# Antibody substitutions against a bacterial thioredoxin-like protein

A methionine in a surface loop marked the centre of this site, with a short helix on one side and a strand on the other. The target was a bacterial thioredoxin-like fold domain-containing protein, and the binder was an antibody Fv. All structures and outcomes here came from prediction, and none was measured in a laboratory.

Target sequence: MIEVKVLGVGCANCKTTQDLIEKVCDDNDIAINLEKIEDQVKIMEYGIMSTPGVIVDGKIAHAGGIPENNHIIVV

Starting antibody: VH: EVQLVESGGGLVQPGGSLRLSCAASGFTFSKYFMHWVRQAPGKGLEWVAYILALNGKKYYADSVKGRFTISADTSKNTAYLQMNSLRAEDTAVYYCARNKLNLDDGAVSLDYWGQGTLVTVSS VL: DIQMTQSPSSLSASVGDRVTITCRASQSIGDNLAWYQQKPGKAPKLLIYSADTLESGVPSRFSGSRSGTDFTLTISSLQPEDFATYYCQQSDKYGILTFGQGTKVEIK

This is the structural model for those sequences.
């Protein structure tokens, strides 16, 4: 099971990013455990300067704007 | 009022060292990523490094990795750039800049810049 | 690596002209682009962040837009104080910044 964190302060793009990740993973039969991180200090400690941020198994996969489907699959 | 003041620039020989300072005021220094950006005479802007004073998270441009060290002292609200093994191509005005705090739906941007300090590396 | 191609490298214009400056990213960066103005001997000044959002205190004659990977800075009616060099800037997911090479706007 892949651990996924979506980082952002409750924004619309953050919700869209979460939904996109869940859809892409579901469409590809990839099991994930998704957590949303909204605490600003925690977000910054991950090294995220631009939200939405996406952390996959502890590594930064995306930061800033809504990720594209093809970038999500590659991660 | 947000202010950033760089100091420590000067003339230095190749292979030499300098330490730049960026004194910050008017904001909670520990809560911002701080960047160094340089500009060679007549040239464009080149990112050098950043640090988050809160936890020491830092990154360097490949062109300076291994030679430059960024640090911060939260008690003095100051970021530093220790520059070692200086080369002629390091000649530039060095700016410090504050990363805009825009985590809600933002992109990376630098909302306040210092006046810059000139570093000249010449024989 | 993300490349930013800024064009033109320079232009000449008269007061009152509409001026357009373009940056193209080599791959998708969403709205993660900022525009800066720099006058000779001065530090850069943030004009626009998130592709199209004006920084506080920036005149409304400045605007930004995005079409795919093409980003445009527009000055609707050029003023004497707008003669400067303009830079675009993006960041990658680690916070590494890349600036365009700059566009110098000169008086005609």
């Amino acid at each position: 099971m892949i651990e996924v964190k979506v980082l952002g302060v409750g924004c619309a793009n953050c919700k869209t990013t979460q939904d996109l990740i869940e859809k892409v993973c579901d469409d590809n039969d990839i099991a994930i455990n998704l957590e949303k991180i909204e605490d600003q200090v925690k977000i910054m400690e991950y090294g995220i300067m631009s939200t939405p941020g996406v952390i996959v198994d502890g590594k930064i996969a995306h930061a800033g704007g809504i990720p594209e489907n093809n970038h999500i699959i590659v991660v | 009022e947000v202010q950033l003041v760089e100091s420590g620039g000067g003339l230095v020989q190749p292979g030499g060292s300098l330490r730049l300072s960026c004194a910050a005021s008017g904001f909670t220094f520990s809560k911002y990523f701080m960047h160094w950006v340089r500009q060679a005479p007549g040239k464009g802007l080149e990112w050098v490094a950043y640090i988050l004073a809160l936890n020491g998270k830092k990154y360097y441009a490949d062109s300076v990795k291994g030679r430059f060290t960024i640090s911060a002292d939260t008690s003095k609200n100051t970021a530093y750039l220790q520059m070692n093994s200086l080369r002629a191509e390091d000649t530039a005005v060095y700016y410090c800049a504050r990363n805009k705090l825009n985590l809600d739906d933002g992109a990376v941007s630098l909302d306040y810049w210092g006046q810059g300090t000139l570093v000249t590396v010449s024989s | 690596d993300i490349q930013m191609t800024q064009s033109p490298s320079s232009l000449s214009a008269s007061v009152g002209d509409r001026v357009t400056i373009t940056c193209r990213a080599s791959q998708s960066i969403g709205d993660n682009l900022a525009w800066y103005q720099q006058k000779p001997g001065k530090a850069p000044k943030l004009l626009i962040y998130s592709a199209d959002t004006l920084e506080s205190g920036v005149p409304s004659r400045f605007s930004g837009s995005r079409s795919g990977t093409d980003f445009t800075l527009t000055i609707s009616s050029l003023q004497p104080e707008d003669f400067a060099t303009y830079y675009c800037q993006q960041s990658d997911k680690y916070g590494i910044l890349t600036f365009g090479q700059g566009t110098k706007v000169e008086i005609k």

Numbering ran sequentially along each chain. At the start, heavy Phe33, His35, Tyr50, Leu103 and Val108 surrounded that methionine, target Met49. Heavy CDR2 lay against target Met44 and Glu45, while light CDR3 reached the strand at target Ile60. Each mutant was made from, and compared with, the best design so far, called the baseline.

## Light lysine 93 to phenylalanine

Carrying this substitution, the antibody was predicted to bind more weakly than the baseline. Light Lys93 had rested on target Ile60, Ala61 and His62 and hydrogen-bonded to the Ile60 backbone. The mutant could not be placed reliably, perhaps because a rigid ring cannot follow the strand or donate that bond.

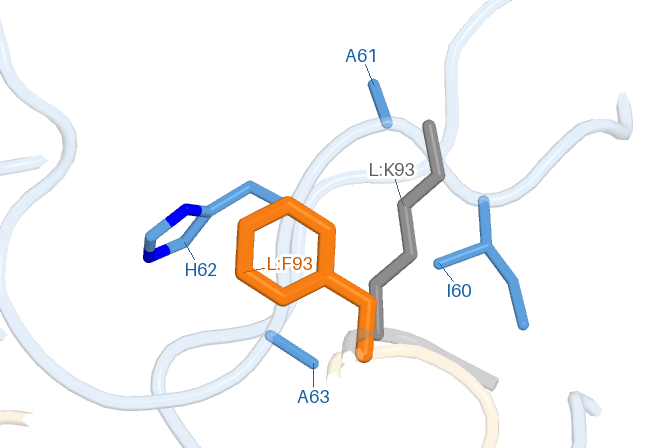
Light lysine 93 to phenylalanine beside target Ile60 to Ala63, with the old side chain gray, the new one orange and the target blue. Each close-up shows one of several predicted models, with close polar atoms joined by dashes; the discussion ignores those that don't recur across predictions.

## Heavy phenylalanine 33 to tyrosine, tyrosine 50 to tryptophan and asparagine 99 to glutamine

The predicted effect on binding was a large reduction. Heavy Phe33 and Tyr50 had packed against target Met49, which heavy Asn99 grazed. All three replacements were larger and may have crowded the methionine, though no dependable structure emerged.

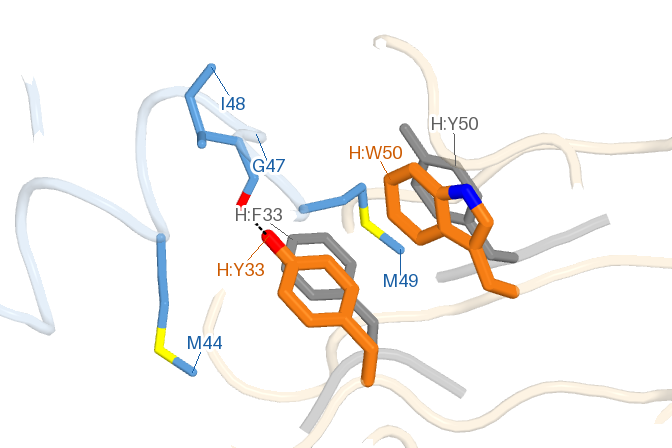
Heavy phenylalanine 33 to tyrosine and tyrosine 50 to tryptophan, near target Met44 and Met49.

## Heavy tyrosine 50 to asparagine, leucine 103 to isoleucine and aspartate 104 to glutamate

These changes loosened the modelled hold on the target. Heavy Leu103 had nestled among target Gln40, Ile43, Met49 and Thr51, while heavy Asp104 was peripheral. The new arrangement was uncertain; altered branching at 103 or losing the heavy Tyr50 ring could have spoiled the fit.

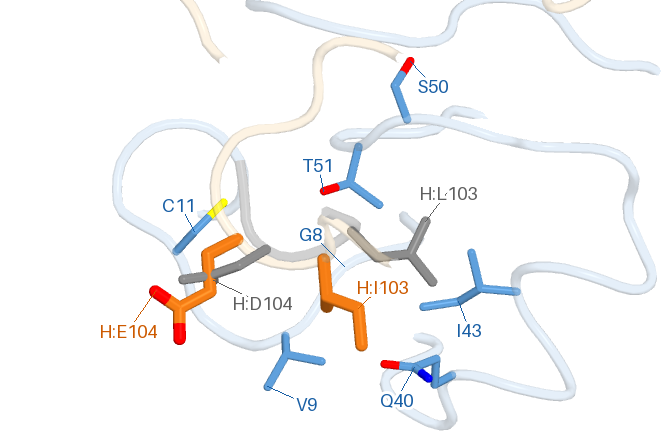
Heavy leucine 103 to isoleucine and aspartate 104 to glutamate, near target Val9, Ile43 and Thr51.

## Heavy leucine 52 to phenylalanine

After this substitution, predicted affinity was higher. The leucine had contacted only target Met44, whereas the ring also covered Glu45, suggesting that a broad nonpolar face suited this helix. Heavy Ala107 gained a backbone hydrogen bond to target Ser50, although heavy Asp105 let go of target Asn13. This mutant became the baseline.

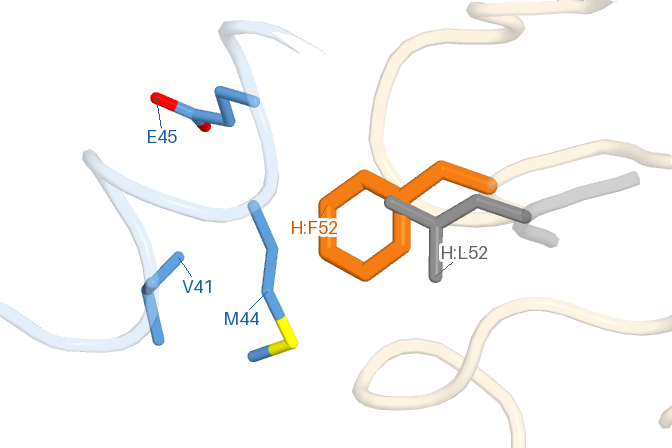
Heavy leucine 52 to phenylalanine, beside target Val41, Met44 and Glu45.

## Light glycine 95 to isoleucine

With isoleucine here, the antibody was expected to be a much weaker binder. Light Gly95 had only brushed target Met49, and the mutant found no convincing position. There was probably little room for a side chain, or the loop needed glycine's flexibility.

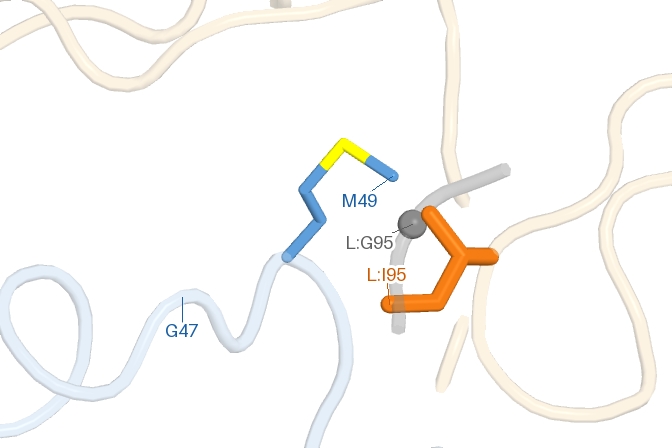
Light glycine 95 to isoleucine, near target Gly47 and Met49.

## Heavy aspartate 104 to isoleucine and valine 108 to arginine, with light tyrosine 94 to asparagine

The computed effect on binding was a steep decline. Heavy Val108 had packed against target Met49, and light Tyr94 against target Ile60. Putting charged or polar groups at both nonpolar contacts plausibly explained why the complex became uncertain.

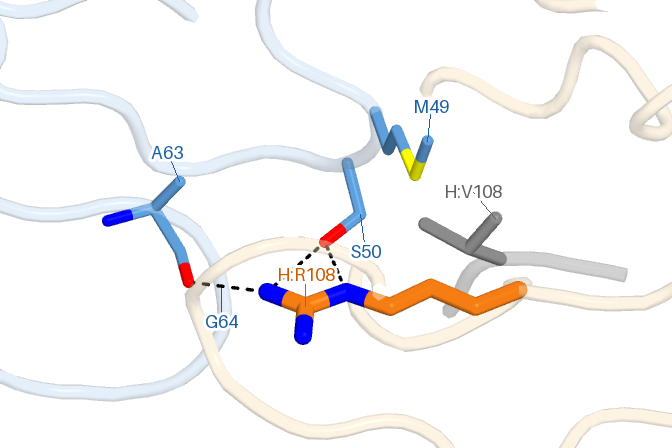
Heavy valine 108 to arginine, near target Met49, Ser50 and Ala63.

## Heavy leucine 54 to alanine and alanine 107 to threonine, with light glycine 95 to asparagine

This combination left the predicted grip far looser. Heavy Leu54 and light Gly95 had made only glancing contacts, and heavy Ala107 had bonded through its backbone. No reliable pose remained. Replacing the glycine was again a suspect, though not isolated here.

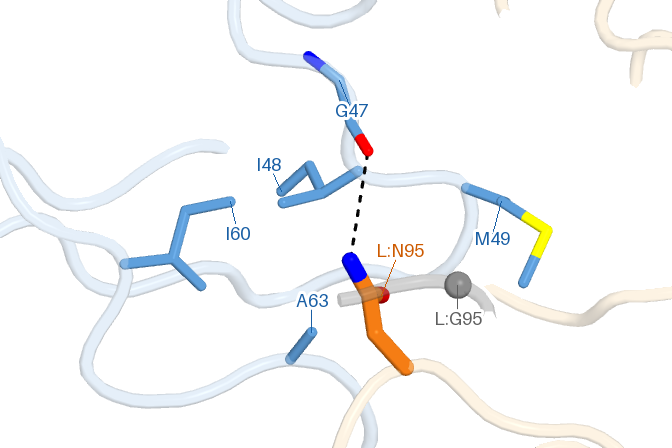
Light glycine 95 to asparagine, near target Gly47, Met49 and Ile60.

## Heavy asparagine 55 to tyrosine and leucine 103 to tyrosine, with light asparagine 32 to serine

After these substitutions, modelled affinity was much lower. Heavy Asn55 had hydrogen-bonded to the target Glu45 backbone, and light Asn32 had skimmed target Ser50. The mutant's placement was unclear, but tyrosine may have been too bulky for the hollow that heavy Leu103 filled.

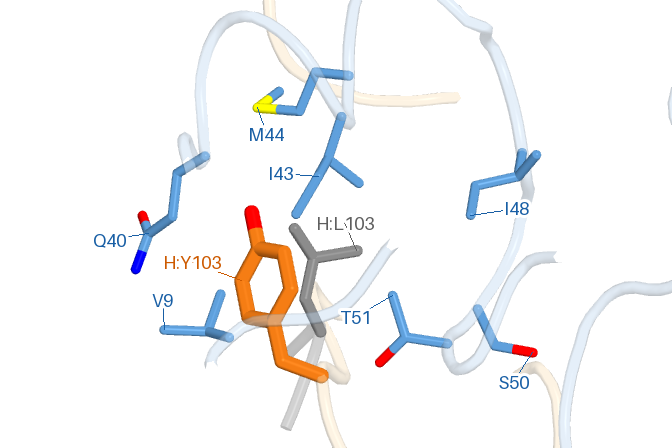
Heavy leucine 103 to tyrosine, among target Val9, Gln40, Ile43 and Thr51.

## Heavy lysine 57 to asparagine

Carrying this asparagine, the antibody was predicted to be a weaker binder. It traded the lysine's packing on target Gly47 for a hydrogen bond to the Glu45 backbone. Meanwhile heavy Phe33 lost target Ile48 and heavy Ala107 lost its bond to target Ser50, so the new bond apparently did not repay the losses.

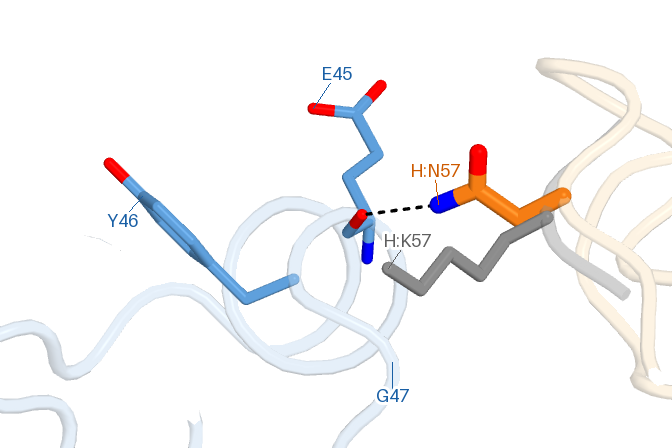
Heavy lysine 57 to asparagine, beside target Glu45, Tyr46 and Gly47.

## Heavy leucine 54 to isoleucine, asparagine 99 to valine and aspartate 104 to histidine

The expected effect on binding was a large loss, with no trustworthy complex. All three original residues had only grazed the target, at the helix, Met49 and the Cys11 loop respectively. Those contacts did not explain the result.

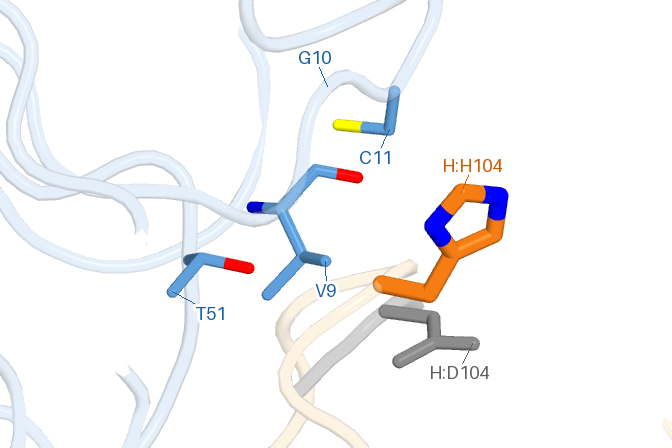
Heavy aspartate 104 to histidine, near target Val9, Cys11 and Thr51.

## Heavy aspartate 105 to threonine

This change made the modelled hold neither tighter nor looser. The aspartate had scarcely reached target Thr51, and threonine made no lasting contact. Heavy Gly106 and Ala107 lost backbone bonds to target Ser50 without evident cost. The baseline kept aspartate.

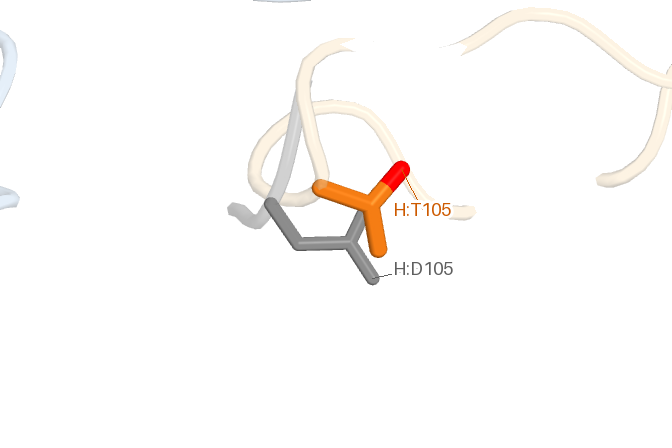
Heavy aspartate 105 to threonine, with no target residue close enough to draw.

## Heavy lysine 31 to leucine, asparagine 55 to threonine and alanine 107 to tyrosine

After these substitutions, predicted affinity was much higher. Heavy Tyr107 packed on target Gly64, where the absence of a side chain can let a ring lie against the backbone. Heavy Thr55 kept the packing on target Glu45 without the hydrogen bond, and heavy Leu31 remained marginal.

Elsewhere, heavy Leu103 gained a backbone-to-backbone bond with target Val9, while heavy His35 left target Met49 and the bonds from heavy 106 and 107 to target Ser50 disappeared. Heavy CDR3 seemed to have reseated, but no single substitution could be credited. All three entered the baseline.

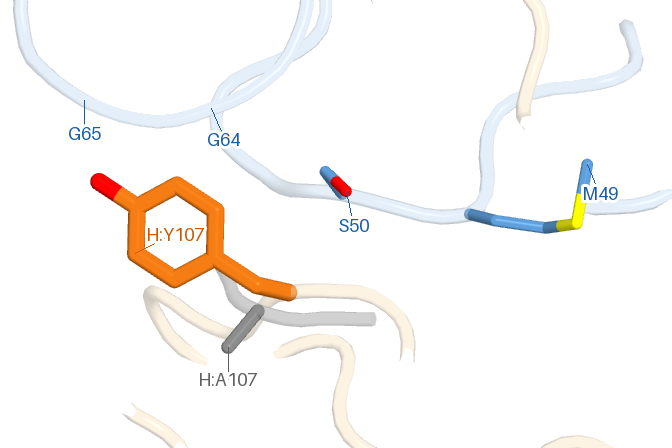
Heavy alanine 107 to tyrosine, beside target Ser50, Gly64 and Gly65.

## Heavy phenylalanine 33 to glycine and leucine 103 to tyrosine, with light lysine 93 to alanine

So altered, the antibody was expected to bind far more weakly. Heavy Phe33 had covered target Met44, Gly47 and Met49, and light Lys93 had lain along the strand. Stripping both side chains while enlarging heavy Leu103 probably disrupted several anchors, leaving the pose unresolved.

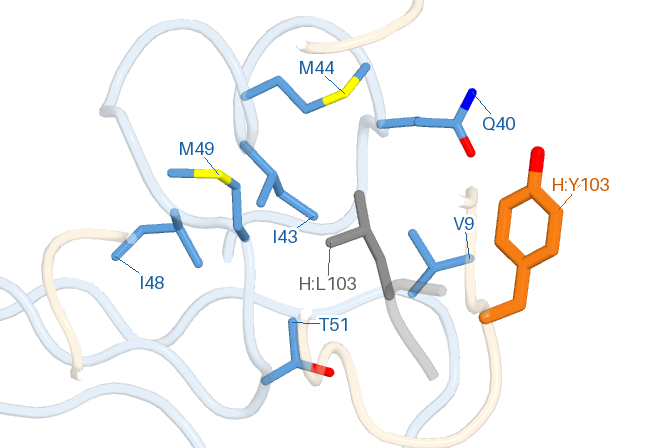
Heavy leucine 103 to tyrosine, laid onto the baseline pose near target Val9, Ile43 and Met49.

## Heavy threonine 55 to phenylalanine, leucine 103 to glutamine and glycine 106 to leucine

The predicted effect on binding was a sharp reduction, and the structure was doubtful. Heavy Thr55 had touched target Glu45, and heavy Gly106 now bonded backbone to backbone with target Thr51. Leucine may have obstructed that close approach, while glutamine brought polarity into a largely nonpolar hollow.

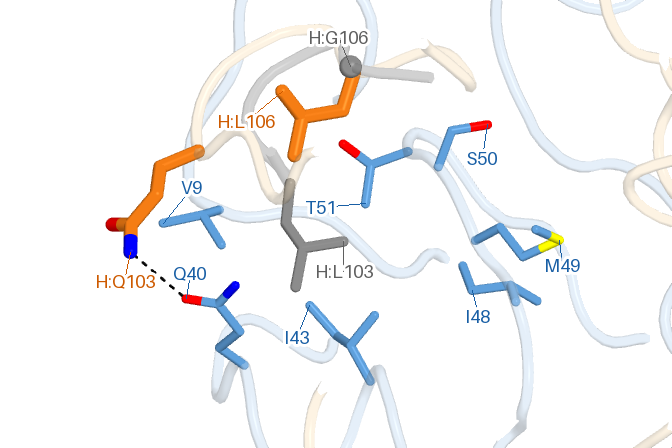
Heavy leucine 103 to glutamine and glycine 106 to leucine, near target Ile43, Met49 and Thr51.

## Heavy threonine 28 to aspartate, lysine 57 to leucine and leucine 101 to isoleucine

These changes tightened the computed hold. Heavy Ile101 kept the leucine's packing on target Gln40 and Met44, heavy Leu57 largely withdrew from target Tyr46 and Gly47, and heavy 28 stayed clear of the target. Heavy Leu54 gained contact with target Glu45, but the contacts offered no clear cause. All three were carried forward.

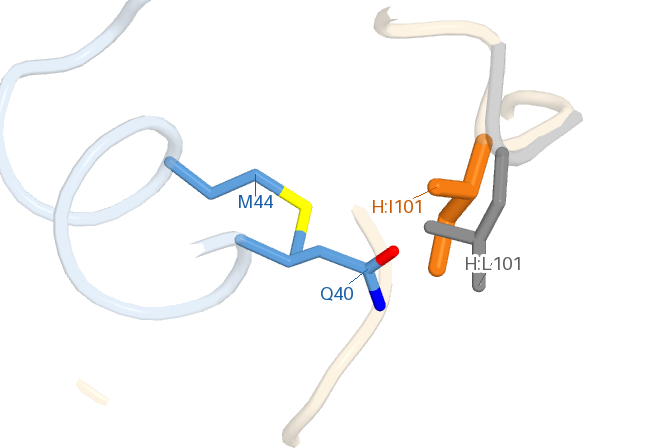
Heavy leucine 101 to isoleucine, beside target Gln40 and Met44.

## Heavy threonine 55 to asparagine, asparagine 99 to alanine and aspartate 105 to methionine

After these substitutions, expected affinity was far lower, with no credible pose. Unlike earlier, heavy Asp105 now accepted hydrogen bonds from the target Ala12 and Asn13 backbone, near a helix start, where carboxylates are often favored. Methionine could hardly replace these, and shortening heavy Asn99 may have cost packing on target Met49.

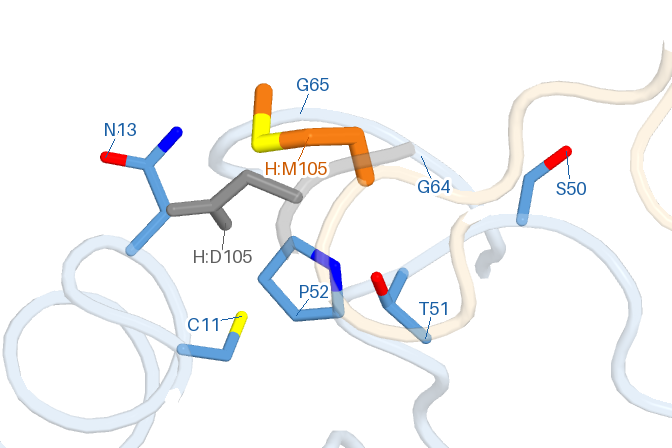
Heavy aspartate 105 to methionine, laid onto the baseline pose near target Cys11, Asn13 and Thr51.

## Heavy phenylalanine 52 to isoleucine and glycine 106 to proline, with light lysine 93 to proline

Carrying these, the antibody was predicted to be a much weaker binder and could not be positioned with confidence. Proline lacks a backbone NH and may have broken the pairing of heavy 106 with target Thr51. The ring on target Met44 and the lysine along target Ile60 and His62 were also gone.

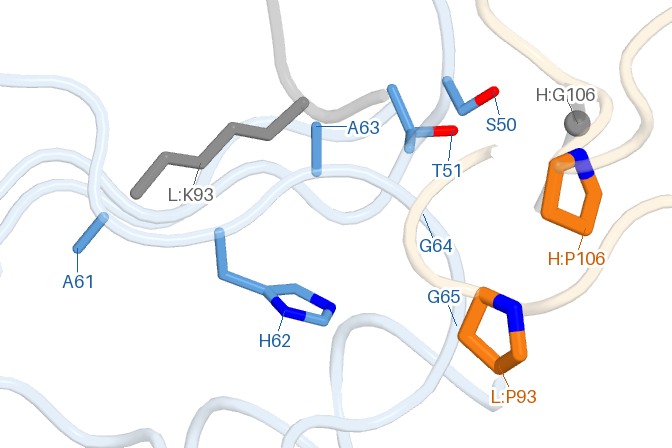
Heavy glycine 106 to proline and light lysine 93 to proline, near target Thr51, His62 and Ala63.

## Heavy threonine 55 to valine and glycine 106 to proline, with light lysine 93 to glycine

The modelled effect on binding was a large drop, again without a settled structure. Valine resembled the threonine beside target Glu45 in shape, so likelier causes were the proline facing target Thr51 and the missing lysine along the strand.

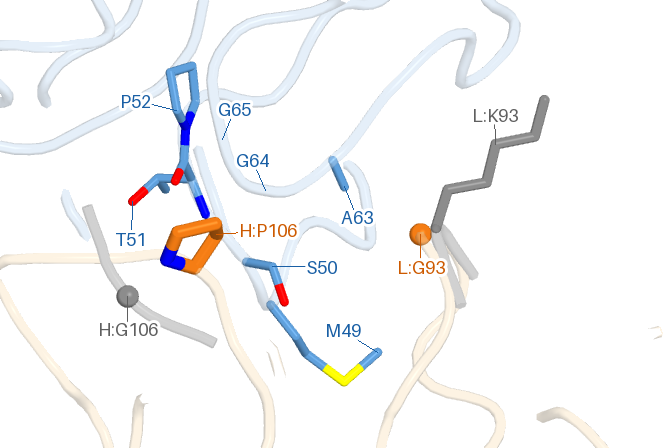
Heavy glycine 106 to proline and light lysine 93 to glycine, laid onto the baseline pose near target Thr51 and Ala63.

## The resulting design and the site's preferences

The best design overall carried heavy Asp28, Leu31, Phe52, Thr55, Leu57, Ile101 and Tyr107, with the light chain unchanged. It was predicted to bind far better than the starting antibody, through a confidently modelled interface.

Final antibody: VH: EVQLVESGGGLVQPGGSLRLSCAASGFDFSLYFMHWVRQAPGKGLEWVAYIFALTGLKYYADSVKGRFTISADTSKNTAYLQMNSLRAEDTAVYYCARNKINLDDGYVSLDYWGQGTLVTVSS VL: DIQMTQSPSSLSASVGDRVTITCRASQSIGDNLAWYQQKPGKAPKLLIYSADTLESGVPSRFSGSRSGTDFTLTISSLQPEDFATYYCQQSDKYGILTFGQGTKVEIK

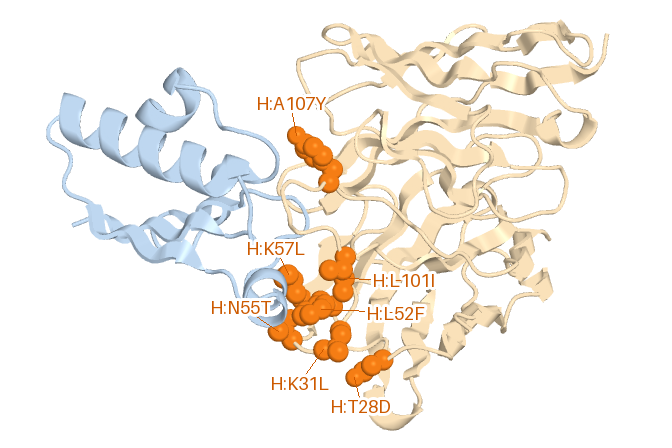
The whole final complex, with the target pale blue, the antibody pale orange and side chains that differ from the start as orange spheres.

The predictions favored enclosing target Met49 with heavy Phe33, Tyr50, Asn99, Leu103 and Val108, and covering the Met44 helix with an aromatic ring at heavy 52 and an aliphatic residue at 101. In heavy CDR3 they favored leucine at 103 for the hollow, aspartate at 105 for the helix start, glycine at 106 for pairing with target Thr51, and tyrosine at 107 against target Gly64 and Gly65. Light Lys93 and Tyr94 held the strand.

Single substitutions argued against phenylalanine at light 93, isoleucine at light 95 and asparagine at heavy 57. Combined substitutions suggested, less directly, avoiding extra bulk or charge around target Met49 and any replacement of heavy Leu103 or Gly106.